# Editing a nanobody against an HPr family phosphocarrier protein

The target is an HPr family phosphocarrier protein from Lachnospiraceae.

Target sequence: MKNMNIYLNTPEDAINFVSTVSKVPYEADLSYGHCMVDAKSILGVLGMAVRKKAKLTIYGEKNMDEVAKELKRYAA

Starting nanobody, numbered sequentially along the chain: DVQLQESGGGLVQAGGSLRLSCAASGSLSEGHIVGWWRQAPGKEREFVARIYNLVLTKLADSVKGRFTISIDSAENTLALQMNRLKPEDTAVYYCFAFGDDDYWGQGTQVTVSS

None of these binders has been made or tested, and all structures and binding effects are predictions.

1. The binder receives tyrosine in place of Arg50, lysine in place of Tyr52, isoleucine in place of Leu56 and tyrosine in place of Phe98. Modelled with the target, this variant is a far weaker binder. It has no reliable pose, plausibly in part because tyrosine cannot reproduce Arg50's salt bridge to target Asp29. The starting nanobody remains the parent sequence.

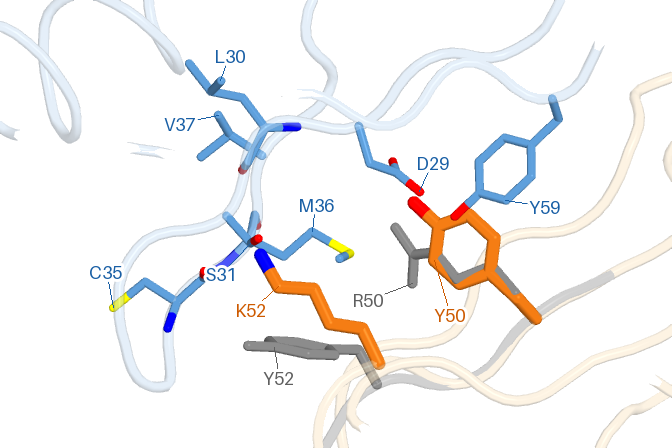
Binder Tyr50 and Lys52 overlaid on the parent pose near target Asp29, Ser31 and Met36, with old side chains gray, new ones orange and target residues blue. Here and below, any dashes link polar atoms that lie close in one sampled model; a bond that most other predictions lack is treated as absent in the text.

2. This step puts phenylalanine in place of Arg50, serine in place of Tyr52 and isoleucine in place of Phe98. Predicted binding is greatly reduced, and the edits are dropped. No dependable complex emerges. Phenylalanine offers target Asp29 no charge, and serine is probably too small to cover target Ser31 and Met36 as Tyr52 does.

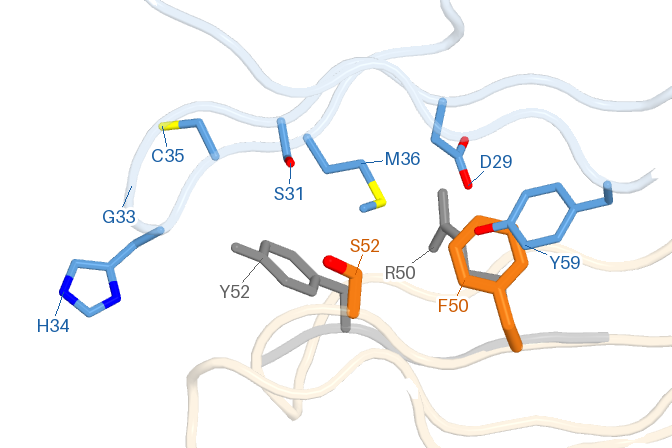
Binder Phe50 and Ser52 overlaid on the parent pose near target Asp29, Ser31 and Met36.

3. The edits are aspartate in place of Tyr52, arginine in place of Lys58 and serine in place of Asp102. The model reports severely impaired binding, so the parent sequence stands. Lys58 ordinarily pairs with target Glu27 and Asp29. Arginine keeps that charge but changes its geometry, while aspartate removes an aromatic ring. With the variant's placement uncertain, either could matter.

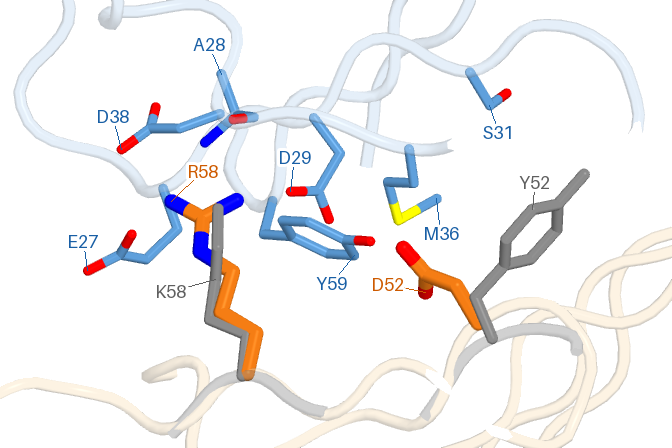
Binder Asp52 and Arg58 overlaid on the parent pose near target Glu27, Asp29 and Met36.

4. The binder takes leucine in place of Ile33, asparagine in place of Arg50, serine in place of Tyr52 and methionine in place of Lys58. Together these sharply decrease predicted affinity and are discarded. The model finds no convincing orientation, possibly because both positive charges facing target Asp29 are gone. Ile33's fit against target Met36 and Thr57 may also be disturbed.

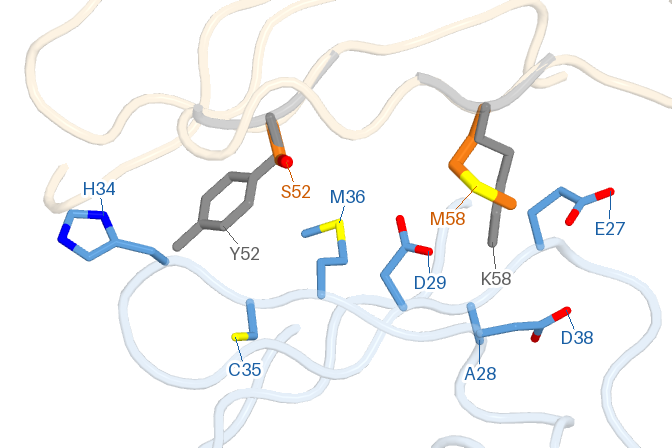
Binder Ser52 and Met58 overlaid on the parent pose near target Glu27, Asp29 and Met36.

5. Given aspartate in place of Arg50, glutamine in place of Asn53 and tryptophan in place of Phe98, the model expects greatly diminished binding. The complex is unresolved, but in the parent pose a like charge would replace the salt bridge to target Asp29. Asn53's hydrogen bonds to target His34 are also at risk. The parent sequence is retained.

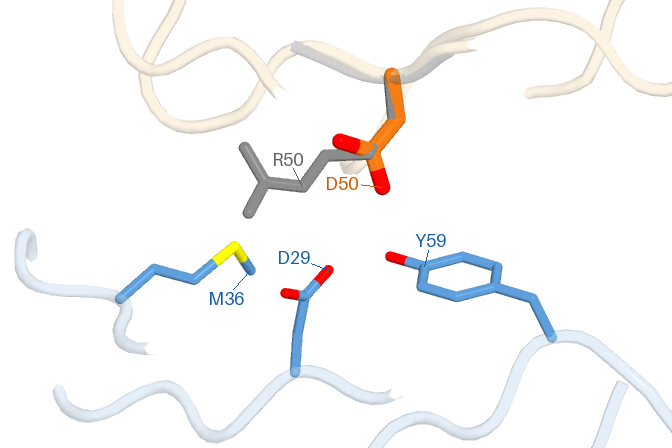
Binder Asp50 overlaid on the parent pose near target Asp29, Met36 and Tyr59.

6. The binder's CDR3 loop receives asparagine in place of Phe98, arginine in place of Gly99 and threonine in place of Asp102. The modelled variant is a stronger binder. Phe98 lay against target Met1 and Tyr59; Asn98 keeps the first contact and adds a hydrogen bond to target Asn3, suggesting that a small amide suits this spot. Arg99 preserves glycine's backbone hydrogen bond to target Lys55, and position 102 stays peripheral. Binder Trp37 and Phe96 gain contacts with target Gly60 and Met1, respectively. All three edits enter the parent sequence, their separate contributions unknown.

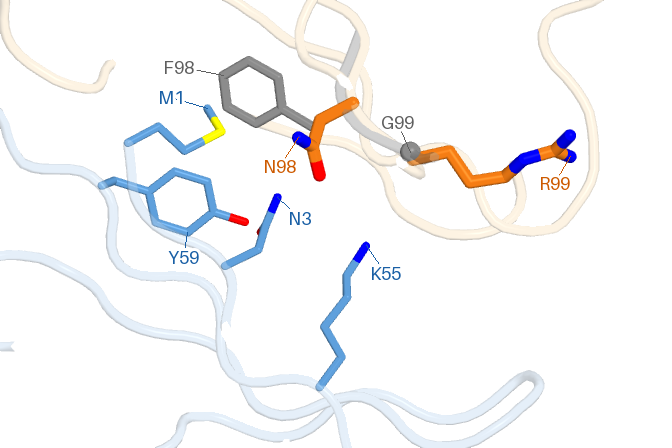
Binder Asn98 and Arg99 with target Met1, Asn3, Lys55 and Tyr59.

7. The CDR2 loop receives isoleucine in place of Tyr52, histidine in place of Asn53 and valine in place of Leu56. Computed binding is much reduced, and the edits are dropped. Ile52 still touches target Met36 but loses tyrosine's contacts with target Ser31 and His34 and its hydrogen bond to the backbone of target Gly33. Val56 no longer reaches target Met36. His53 adds a hydrogen bond to the backbone of target His34, apparently too little compensation.

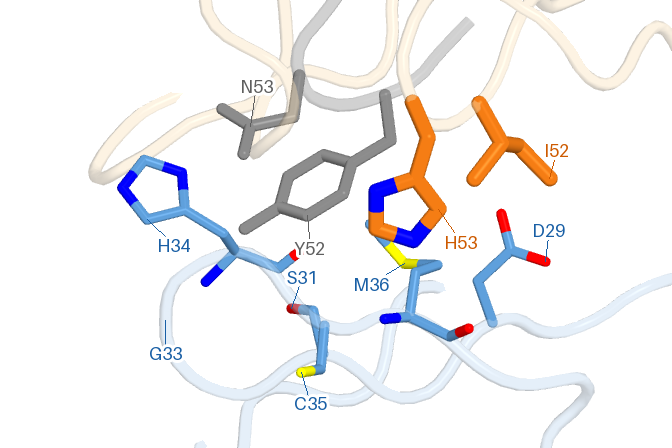
Binder Ile52 and His53 with target Ser31, Gly33, His34 and Met36.

8. This step puts phenylalanine in place of Asn53, arginine in place of Lys58 and proline in place of Asn98. The model reports strongly impaired binding. Arg58 keeps the salt bridges to target Glu27 and Asp29, but loses lysine's packing against the former and its hydrogen bond to the backbone of target Ala28. Pro98 gives up the hydrogen bond to target Asn3. Both Phe53 and Pro98 pack more widely, which seemingly cannot offset these losses. The parent sequence stands.

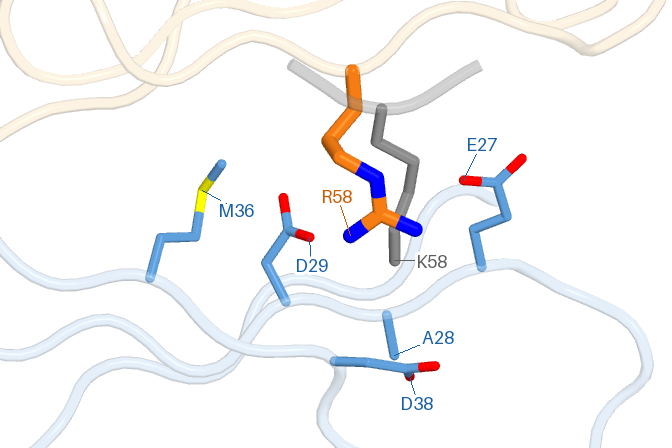
Binder Arg58 with target Glu27, Ala28 and Asp29.

9. The edits are isoleucine in place of Arg50, asparagine in place of Lys58 and valine in place of Thr102. They greatly decrease predicted affinity and are discarded. No trustworthy pose remains. Since Thr102 only grazes target Met1, the likelier cause is the removal of the salt bridges to target Glu27 and Asp29, as in step 4.

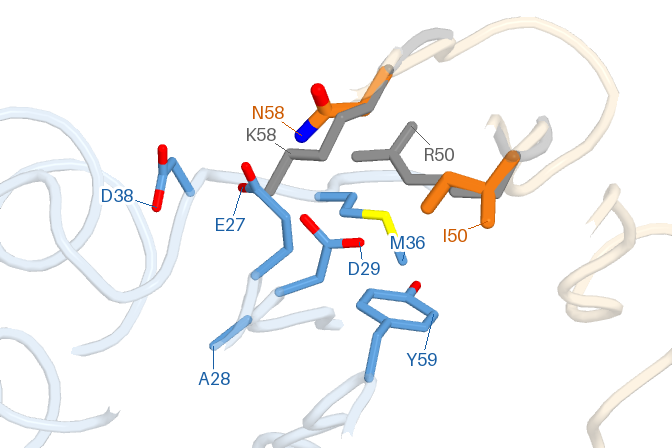
Binder Ile50 and Asn58 overlaid on the parent pose near target Glu27, Asp29 and Met36.

10. Given asparagine in place of Arg50, isoleucine in place of Tyr52 and arginine in place of Asn98, the model expects far weaker binding. It cannot place the variant with confidence. The edits remove a charge beside target Asp29, a ring over target Met36 and an amide bonded to target Asn3, so no single cause can be assigned. None is kept.

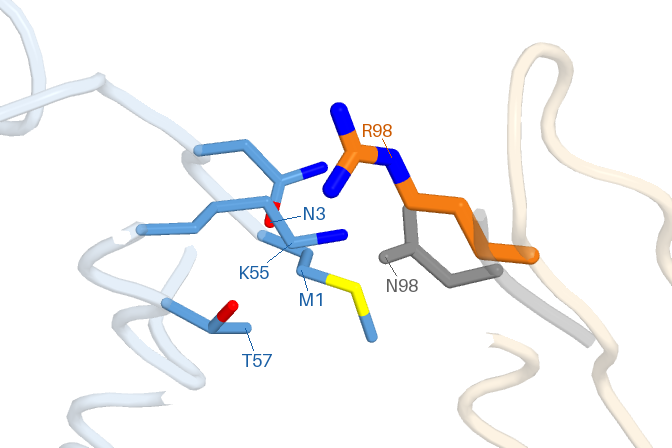
Binder Arg98 overlaid on the parent pose near target Met1, Asn3, Lys55 and Thr57.

11. The binder takes asparagine in place of Arg50, arginine in place of Lys58 and tyrosine in place of Phe96. As modelled, it is a much weaker binder, without a settled pose. Arginine at 58 apparently does not make up for the charge lost beside target Asp29, although adding a hydroxyl to the ring that meets target Met1 may also contribute. The parent sequence is retained.

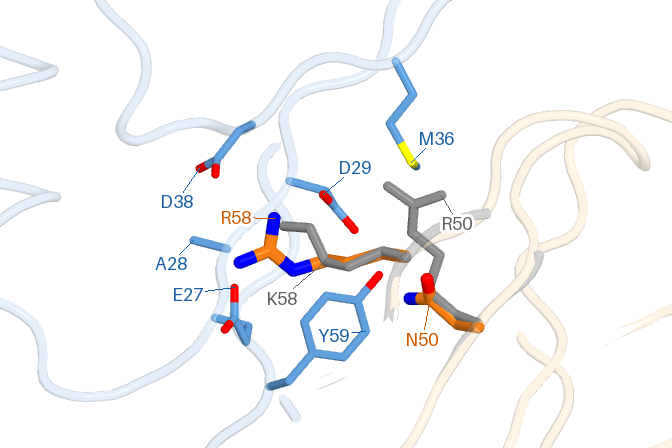
Binder Asn50 and Arg58 overlaid on the parent pose near target Glu27, Asp29 and Met36.

12. This step puts tyrosine in place of both Arg50 and Leu56, and tryptophan in place of Arg99. Predicted binding falls steeply, and the edits are dropped. The new contacts cannot be read reliably. Position 50 again forfeits its salt bridge to target Asp29, and two new rings may crowd target Met36, which both Arg50 and Leu56 touch in the parent.

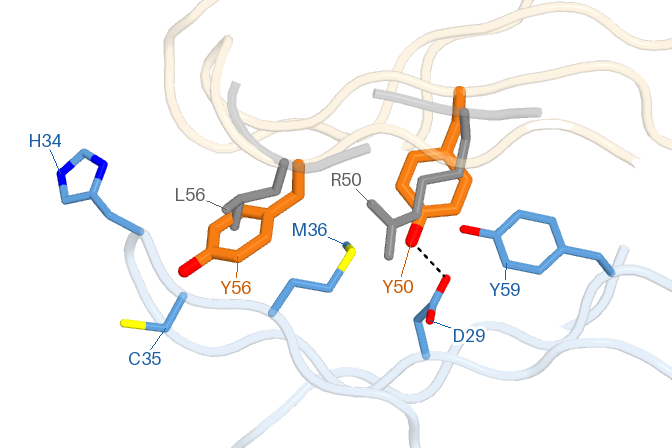
Binder Tyr50 and Tyr56 with target Asp29, His34 and Met36.

13. The edits are aspartate in place of Ile33, histidine in place of Asn53 and tyrosine in place of Asn98. The model reports severely impaired binding and no dependable complex. Ile33, in CDR1, rests against target Met36, Thr57 and Tyr59, where burying a carboxylate would probably be costly. Asn98's hydrogen bond to target Asn3 is also given up. The parent sequence stands.

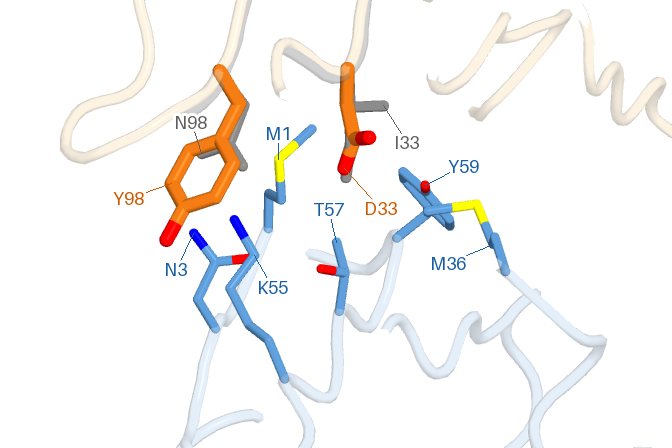
Binder Asp33 and Tyr98 overlaid on the parent pose near target Asn3, Met36, Thr57 and Tyr59.

14. The binder takes phenylalanine in place of Tyr52, aspartate in place of Asn53, glycine in place of Leu54 and glutamate in place of Asp101. Together these increase predicted affinity. Phe52 loses the hydrogen bond to target Gly33 but still covers target Ser31, His34 and Met36 and adds target Cys35, suggesting that the ring matters more than the hydroxyl. Asp53 gains a hydrogen bond to target His34, and binder Asn98 gains one to target Thr57. Positions 54 and 101 make no steady contact before or after. All four edits join the parent sequence.

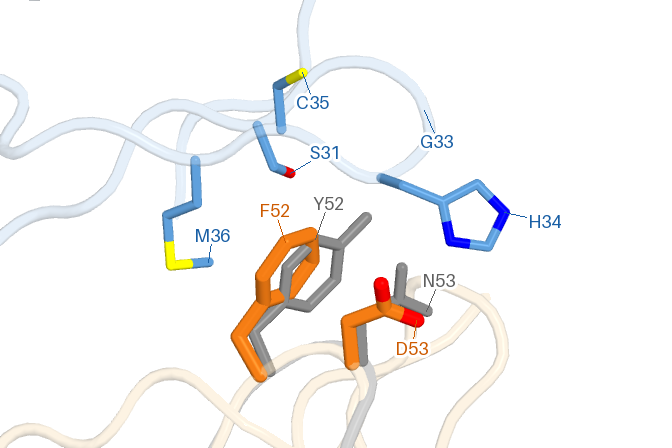
Binder Phe52 and Asp53 with target Ser31, His34, Cys35 and Met36.

15. Given histidine in place of Glu30, isoleucine in place of Phe52 and threonine in place of Asn98, the model expects greatly diminished binding. Ile52 touches only target Met36, as in step 7, and binder Asp53 loses its hold on target His34. His30 now leans on that histidine, while Thr98 keeps the hydrogen bond to target Asn3 but not that to target Thr57. The missing ring is a plausible cause. The edits are discarded.

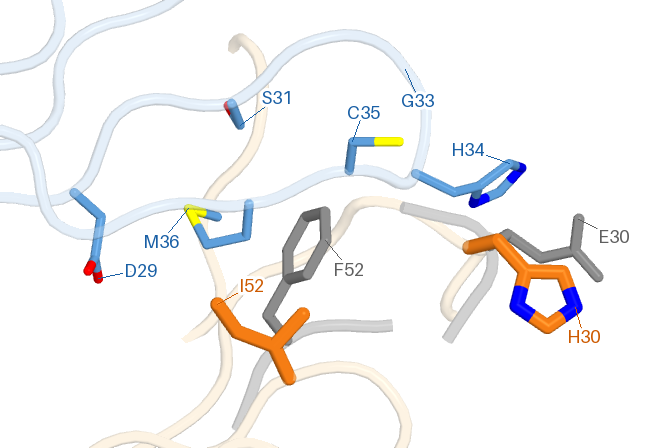
Binder His30 and Ile52 with target Ser31, His34 and Met36.

16. This step puts aspartate in place of Gly31, tyrosine in place of Phe52 and asparagine in place of Leu56. Modelled with the target, the variant is a stronger binder. Tyr52 recovers its hydrogen bond to the backbone of target Gly33. Where Leu56 only brushed target Met36, Asn56 hydrogen-bonds to its backbone, and Asp31 merely grazes target Lys55. Binder Lys58 adds a salt bridge to target Asp38, though Asn98 loses its bond to target Thr57. The new polar contacts may together explain the gain, and all three edits are kept.

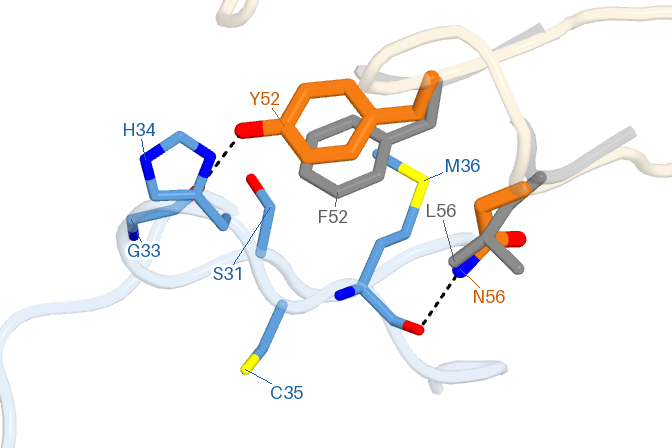
Binder Tyr52 and Asn56 with target Ser31, Gly33, His34 and Met36.

The best design combines steps 6, 14 and 16 and is predicted to bind far better than the starting nanobody.

Final sequence: DVQLQESGGGLVQAGGSLRLSCAASGSLSEDHIVGWWRQAPGKEREFVARIYDGVNTKLADSVKGRFTISIDSAENTLALQMNRLKPEDTAVYYCFANRDETYWGQGTQVTVSS

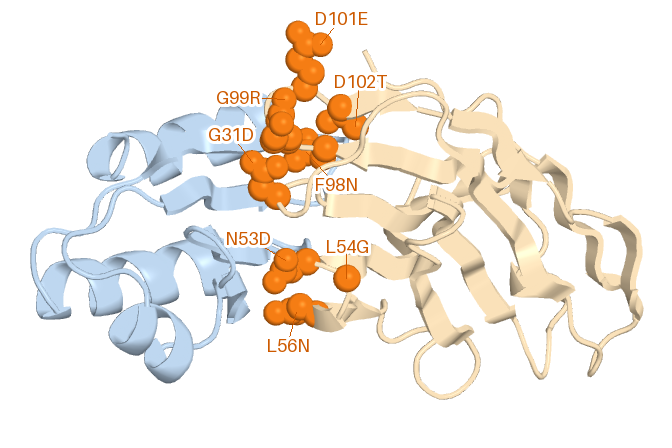
The whole final complex, with the target pale blue, the binder pale orange and side chains that differ from the start as orange spheres.

The predictions favor a binder that meets the target's acidic Glu27, Asp29 and Asp38 with arginine at position 50 and lysine at 58. They favor an aromatic ring at 52 over target Ser31, His34 and Met36, and isoleucine at 33 against target Met36 and Thr57. Short polar side chains supply hydrogen bonds around these: Asp53 to target His34, Asn56 to the backbone of target Met36, and Asn98 to target Asn3. The binder's framework residues Trp37 and Phe47, never edited, lie against target Tyr59.

The predictions disfavor replacing binder Arg50, exchanging Lys58 even for arginine, removing the ring at 52, and putting a charge at 33 or a bulky residue at 98. Because every step changes several residues, these preferences are inferred from recurring patterns and contacts, and none is an isolated effect.